# Reading an antibody interface with a Campylobacter CoA-binding domain protein

The target is a CoA-binding domain protein from Campylobacter, possibly one domain of a longer chain. The binder is an antibody Fv of 228 residues.

Target sequence: MQNVIDTILKTAKNIAVVGLSPDCAKSSFQVAQFLQNEGFKIYPIYPKENEILGEKVYRNLGEIKDKIDLVLMFRKGEVANELLPLLIEKKIPNFWLQLEIFNDEVKEKCKNLDINFIQNKCIMIEYQNRKNNARA

Starting design: VH: QVQLQESGAGLVKPSETLSLTCGVAGGSVRDGYWSWIRQPPGKGLEWIGEIFLTGRTNYNPSLKSRVTISVDTSKSQFSLKLSSVTAADTAVYYCARILHAFGDSNSLAYWGQGTLVTVSS VL: DIQMTQSPSILSASVGDRVTITCRASQSIDDDLAWYQQKPGKAPTLVIYDATDLHSGVPSRFSGTESGTEFTLTISSLQPDDFATYYCQQEYRGTRTFGQGTKLEIK

Here is the predicted structure of the unmutated complex.
Amino acid sequence: MQNVIDTILKTAKNIAVVGLSPDCAKSSFQVAQFLQNEGFKIYPIYPKENEILGEKVYRNLGEIKDKIDLVLMFRKGEVANELLPLLIEKKIPNFWLQLEIFNDEVKEKCKNLDINFIQNKCIMIEYQNRKNNARA
Amino acid sequence: QVQLQESGAGLVKPSETLSLTCGVAGGSVRDGYWSWIRQPPGKGLEWIGEIFLTGRTNYNPSLKSRVTISVDTSKSQFSLKLSSVTAADTAVYYCARILHAFGDSNSLAYWGQGTLVTVSS
Amino acid sequence: DIQMTQSPSILSASVGDRVTITCRASQSIDDDLAWYQQKPGKAPTLVIYDATDLHSGVPSRFSGTESGTEFTLTISSLQPDDFATYYCQQEYRGTRTFGQGTKLEIK
């Protein structure tokens, strides 16, 4: 788990963010903005708006033609069942469900796929913890 | 399994500062977003303000000039200070965790049990 | 400032009744509305989030609707455990405003 998170944070560049709200008071916006400020390229996936954080908004993962390294999800856990086939089709190697989001069915399926699965962790916190430990 | 517990003085004199802390158990204070809400006896709920992972705060405009919310990660606590209190500030004070896990919602799913603060001379 | 007007203030009903509580926003708030239940001496508990979504562990007899700036909470067959005070709350764009509450009482 720890080595996988380290690898993801060091190697991922293009992050599709499912449920990225345009509302700056929402955690999805603040976490995505943090990642963008750290140099990651953000691909917002949201049912409304044309632009979030200065980036084009997509209505679903399948619309993104660029290579995606990580799917970061801020939606109910059952949405992961709907996304997994697209991760497989697009050969996306990393699937991350944010804090307090769980899908144990998808977790078990990912064990047999070449997809790293993270759930119930905040990517911003994991990034900051590793940056702080590297300085120690 | 996040558990929240308010603490502080139950009696505060008028014109002084109300000070409360919320202890966080079953998780890190850094892994969430935290809110304060109050309820005068027999009356409705009023949002006071909240603090985010970045240290950013949002305050109720009606209270903004008197409110400070802060986080102490070393003690796993966050706090409320409300200055220049009057009898109108007598209320049950709740701390709560903002739950971002329900999509892009900021609903308040985890609440402390509440603590009564009385402002009286 | 976004105001939330809740009606009725008091609702008397019997076990088995269908009840509806209404909350109106003073402006558009998208689906950024939650419903809370509060029993005497206890903290509020979340019932509905995002206007229509049932919180985990809440009985299916609870439902929420949205039409423009009007939101409803419906209990399809009232149970003894449902007598409480209900609050709507908007969370649109960095503010939070509660309605004044609806006390649901035994008739």

The site combines loops with short stretches of helix. Its loops carry charged residues, including Asp23, Lys26, Arg75, Lys76 and Glu100, while its helices supply Ser27, Ser28, Gln30, Met124, Ile125 and Gln128.

Binder residues take the prefix H: (heavy chain) or L: (light chain), and target residues have none. Numbering runs sequentially along each chain. Every structure and every judgment about binding here comes from computation rather than experiment. Each round is compared with the working design, the best variant up to that point.

## Round 1: H:R97E + L:Y92I

This pair is predicted to bind worse and is set aside. H:Arg97 forms a salt bridge with Glu100, whereas L:Tyr92 only grazes Asp23. The variant has no reliable modelled pose. Repulsion between two glutamates is a plausible cause, but the effects of the two mutations cannot be separated.

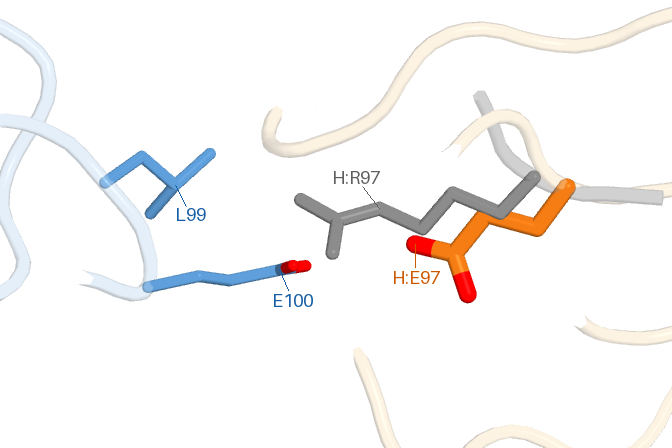
H:R97E is shown near Leu99 and Glu100, with the old side chain gray, the new one orange and target residues blue. Only one of the repeated predictions is pictured each time, with dashes for its possible hydrogen bonds; the text goes by what most predictions agree on, which may be fewer bonds.

## Round 2: L:G94K

The calculation disfavors L:G94K. The glycine lies just within reach of Asp23 and Ala25, and with lysine the binder cannot be placed confidently. A long side chain may crowd this spot or alter the loop's shape.

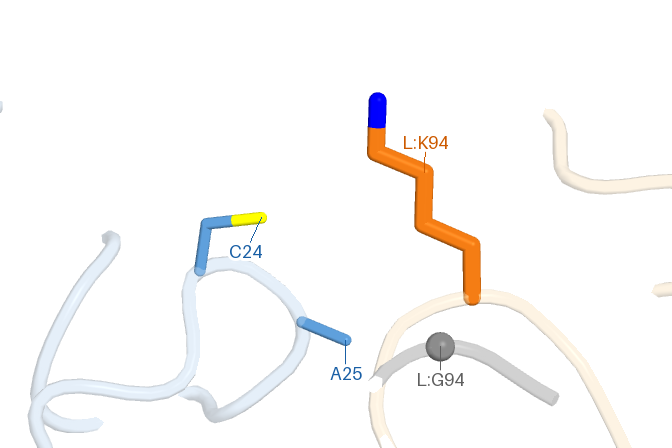
L:G94K is shown beside Cys24 and Ala25.

## Round 3: L:D32K

Predicted affinity is lower with L:D32K. The aspartate sits near the like-charged Asp23 but forms a salt bridge with Lys26. Charge reversal leaves the pose uncertain, which suggests that pairing with Lys26 matters more than relieving repulsion from Asp23.

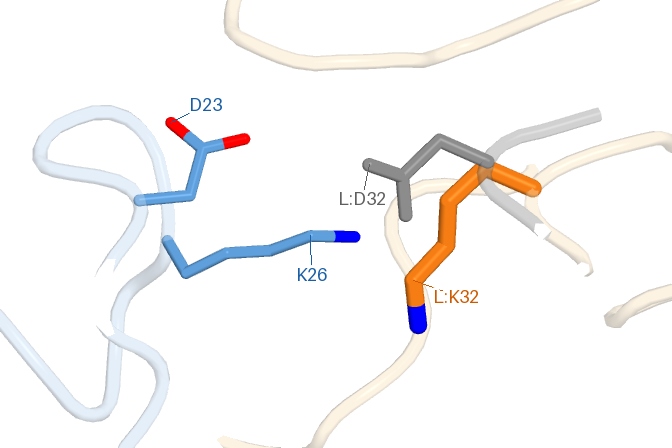
L:D32K is shown with Asp23 and Lys26.

## Round 4: H:H100Y

H:H100Y leaves predicted binding about the same and is not kept. The histidine has no stable target contact, and tyrosine merely brushes Glu100. Elsewhere, H:Arg30 loses its hydrogen bond to Gln128 and H:Leu53 its contact with Ile125, with little apparent net cost.

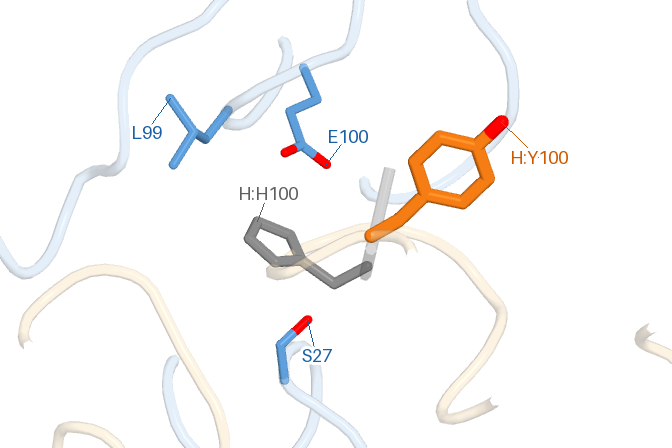
H:H100Y is shown with Ser27, Leu99 and Glu100.

## Round 5: L:D30E

Predicted affinity is essentially unchanged by L:D30E, so aspartate stays. It forms a salt bridge with Lys48, while the longer glutamate finds no lasting partner. This bridge appears dispensable, as can happen when water competes for both charges.

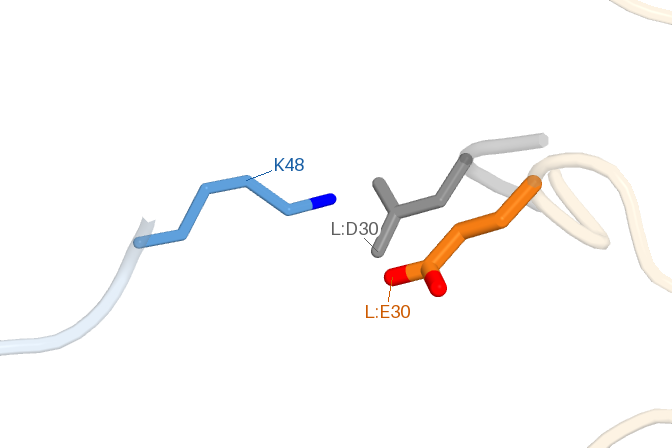
L:D30E is shown near Lys48.

## Round 6: H:Y33D

H:Y33D is predicted to bind far better, and this variant becomes the working design. The tyrosine in CDR-H1 rests against Ser27, whereas aspartate makes no persistent target contact. Meanwhile, H:Thr54 gains a hydrogen bond and packing with Gln30, and H:Leu53 loses contact with Ile125. The benefit may be indirect: removing a bulky ring could let the neighboring loop settle against the target.

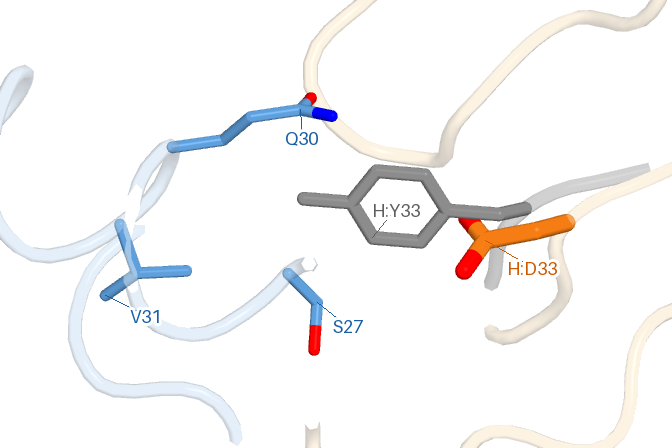
H:Y33D is shown with Ser27, Gln30 and Val31.

## Round 7: L:E91Y

L:E91Y is expected to enhance affinity and is carried forward. Glutamate at this CDR-L3 position only skims Lys26, and tyrosine lightly touches both Lys26 and Asp23. These faint contacts do not explain the gain, although removing a negative charge near Asp23 may help.

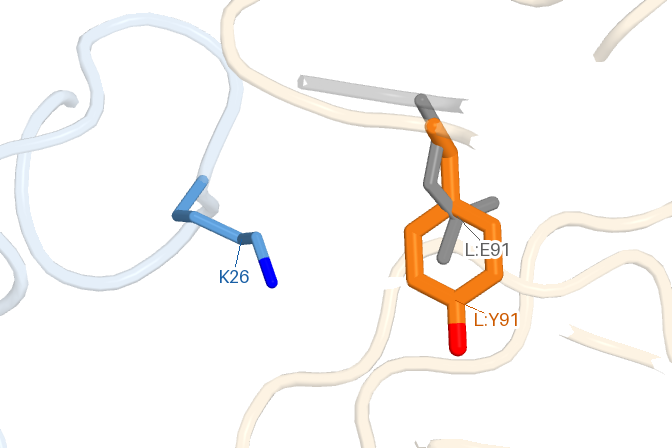
L:E91Y is shown beside Lys26.

## Round 8: H:L99H + H:S107A

The calculation favors this pair, and both mutations join the working design. Neither original CDR-H3 residue contacts the target consistently, nor does the new H:Ala107. H:His99, however, hydrogen-bonds to Glu100, which a leucine side chain cannot do. H:His100 also comes to lie against Glu100, and the framework residue L:Tyr49 against Lys76. The new hydrogen bond is an attractive explanation, but neither mutation is tested alone.

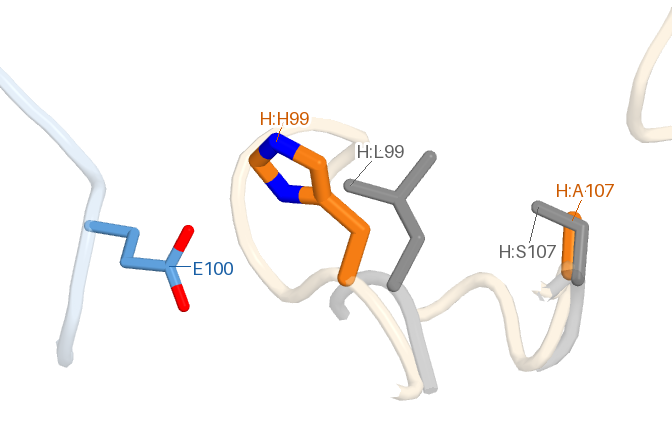
H:L99H + H:S107A is shown with Glu100.

## Round 9: H:D104E

H:D104E is predicted to impair binding. In the working design, H:Asp104 of CDR-H3 nestles against Lys26 and Ser28, hydrogen-bonding to the backbone of Ser27 and Ser28 and to the Ser28 side chain. Its own backbone bonds to Lys26.

Glutamate keeps only that last bond and adds a salt bridge with Arg75. The contacts of H:His100 with Glu100 and L:Tyr49 with Lys76 disappear. One extra methylene seems to push the carboxylate out of a closely fitted network, at a cost the new bridge does not repay.

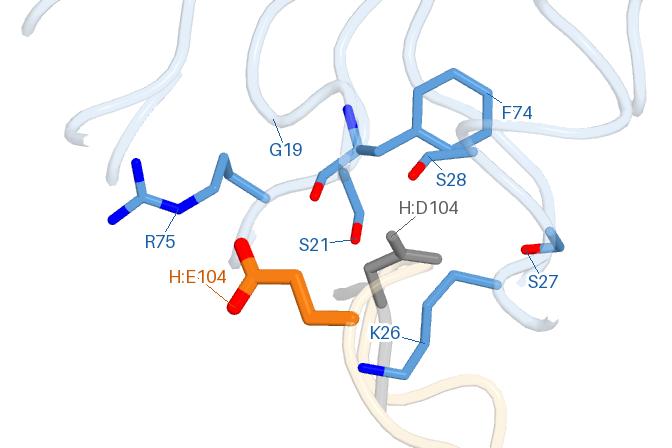
H:D104E is shown with Lys26, Ser27, Ser28 and Arg75.

## Round 10: H:D104K

Predicted affinity is far lower with H:D104K. Of this residue's contacts, only the backbone bond to Lys26 survives. H:His100 shifts from Glu100 to Ser27, and H:Phe102 meets Arg75 and Ile101, while H:Arg30 parts from Ile125 and L:Tyr49 from Lys76. Lysine's charged amine cannot accept hydrogen bonds from the serines, and it probably suits the basic surroundings poorly.

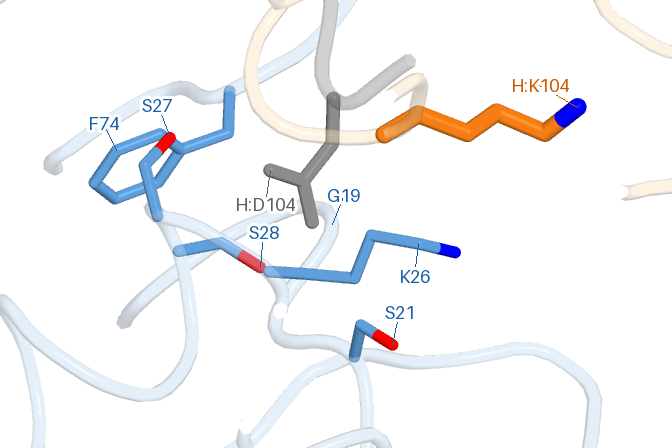
H:D104K is shown with Lys26, Ser27, Ser28 and Phe74.

## Round 11: H:D31R

H:D31R is predicted to bind about as well as the working design and is not adopted. Both side chains lean on Leu99, and arginine adds hydrogen bonds to the backbone and side chain of Asn120. The cost of ordering and desolvating a flexible arginine may offset them.

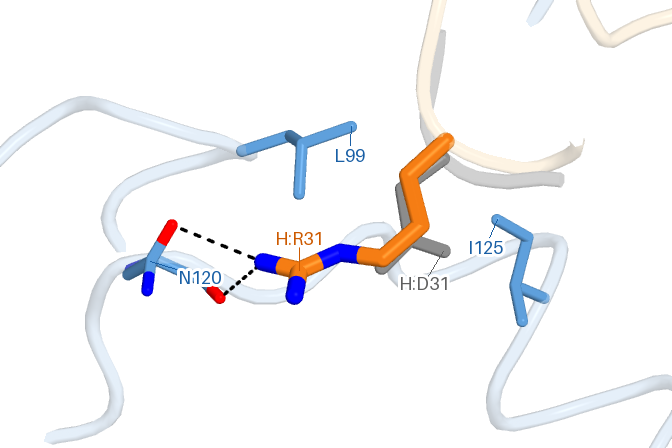
H:D31R is shown with Leu99, Asn120 and Ile125.

## Round 12: H:R30Y + L:D53Y

Together these mutations are expected to reduce affinity. H:Tyr30 preserves the arginine's packing against Ile125 and its hydrogen bond to Gln128. In CDR-L2, L:Tyr53 still touches Lys76 but gives up the salt bridge. That lost charge pair is the likelier cause, though the round does not isolate it.

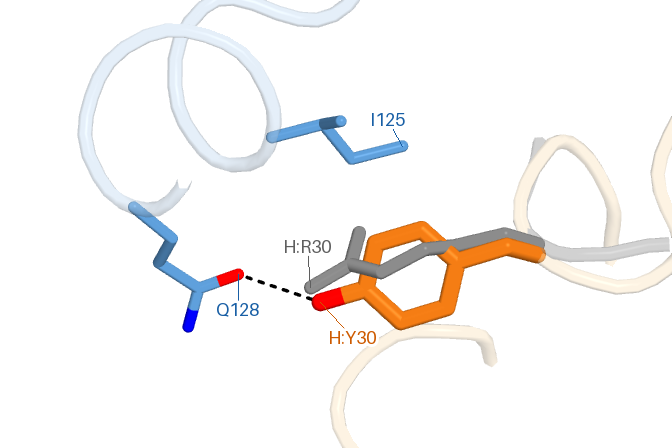
H:R30Y is shown beside Ile125 and Gln128.

## Round 13: L:Y92F

L:Y92F makes no appreciable difference to predicted binding, and tyrosine remains. Either ring makes only glancing contact with Asp23, so the hydroxyl appears to contribute little.

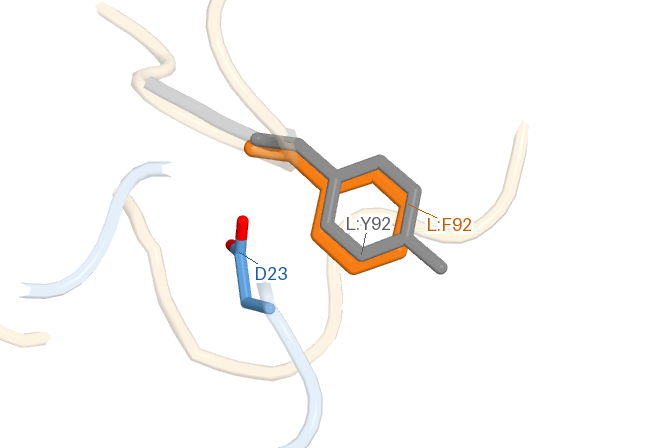
L:Y92F is shown near Asp23.

## Round 14: H:F52L

H:F52L is disfavored by the calculation. The phenylalanine in CDR-H2 lies against Gln30. Leucine reaches both Gln30 and Ala25, but H:His100 loses contact with Glu100. The flat ring may support the overall fit better, even though leucine touches more residues.

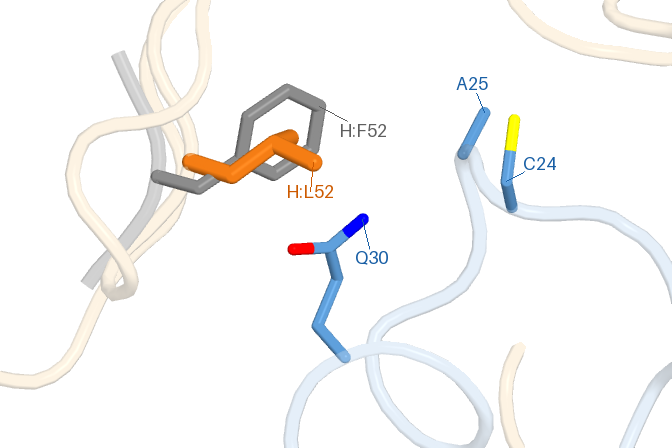
H:F52L is shown with Cys24, Ala25 and Gln30.

## Round 15: H:D104A

The H:D104A variant is predicted to bind far worse. Alanine retains the backbone bond to Lys26 but none of aspartate's other contacts. H:Phe102 gains contact with Arg75, and L:Tyr49 leaves Lys76. Because alanine adds neither bulk nor positive charge, losing the carboxylate appears sufficient for a large penalty. Glutamate's milder decline fits this reading.

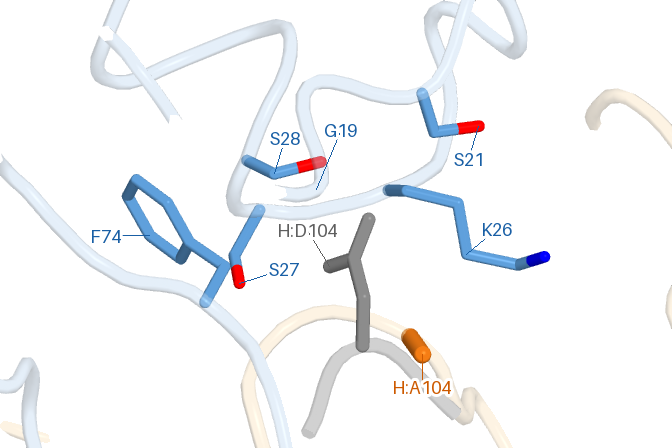
H:D104A is shown with Lys26, Ser27, Ser28 and Phe74.

## Round 16: H:N58K

H:N58K lowers predicted affinity. The asparagine in CDR-H2 makes marginal contact with Ala25, and lysine holds no steady contact with the target. So small a difference leaves the result unexplained.

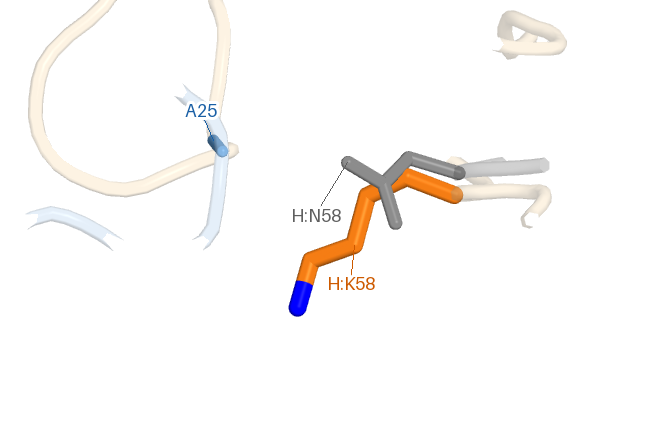
H:N58K is shown near Ala25.

## Round 17: H:R56F + H:G103D

This combination is predicted to impair binding. H:Arg56 only brushes Cys24 and Gln30, while phenylalanine sits against Gln30. H:Gly103 lightly touches Phe74, Arg75, Lys76 and Ile101, but aspartate grazes Phe74 alone. Packing is also lost between H:Asp31 and Leu99, H:His100 and Glu100, and L:Tyr49 and Lys76. Replacing the glycine may displace CDR-H3, although either mutation could be responsible.

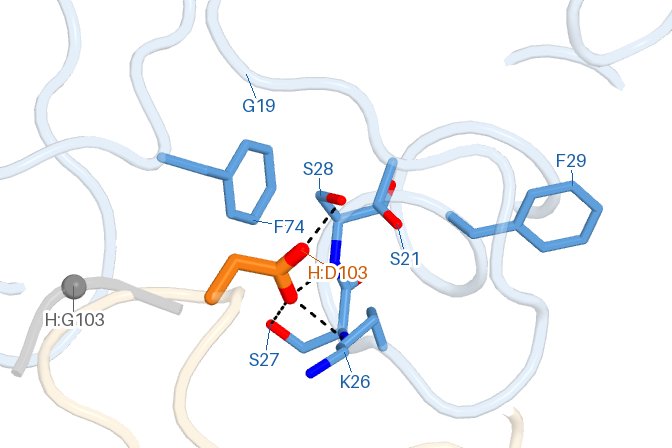
H:G103D is shown near Lys26, Ser27, Ser28 and Phe74, with the old binder laid onto the new pose.

## The resulting design

The best design overall is the one from round 8, carrying H:Y33D + H:L99H + H:S107A + L:E91Y. It is predicted to bind far better than the start, and its interface is modelled with confidence.

Final design: VH: QVQLQESGAGLVKPSETLSLTCGVAGGSVRDGDWSWIRQPPGKGLEWIGEIFLTGRTNYNPSLKSRVTISVDTSKSQFSLKLSSVTAADTAVYYCARIHHAFGDSNALAYWGQGTLVTVSS VL: DIQMTQSPSILSASVGDRVTITCRASQSIDDDLAWYQQKPGKAPTLVIYDATDLHSGVPSRFSGTESGTEFTLTISSLQPDDFATYYCQQYYRGTRTFGQGTKLEIK

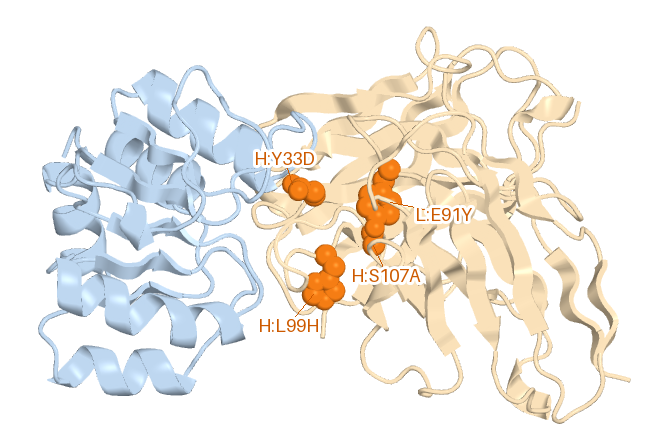
The whole final complex shows the target in pale blue and the binder in pale orange, with side chains that differ from the start as orange spheres.

## What this target wants from a binder

The predictions most clearly favor aspartate at H:104, where a short carboxylate reaches Ser27 and Ser28. They also favor complementary charges: L:Asp32 opposite Lys26 and, on the weaker evidence of paired mutations, H:Arg97 opposite Glu100 and L:Asp53 opposite Lys76.

Around these anchors, the calculation prefers aspartate to tyrosine at H:33, tyrosine to glutamate at L:91, and phenylalanine to leucine at H:52. It favors H:His99, a hydrogen-bond partner for Glu100, together with H:Ala107. In the final model, H:Leu53 and H:Thr54 cover Met124, and the threonine also bonds to Gln30, though neither position is varied.

The predictions argue against lengthening, trimming or reversing the charge of H:Asp104, and against lysine at L:32, L:94 or H:58. Replacing H:Gly103 also calls for caution. Extra contacts alone do not ensure higher predicted affinity, so each mutation is best judged by its effect on the whole interface.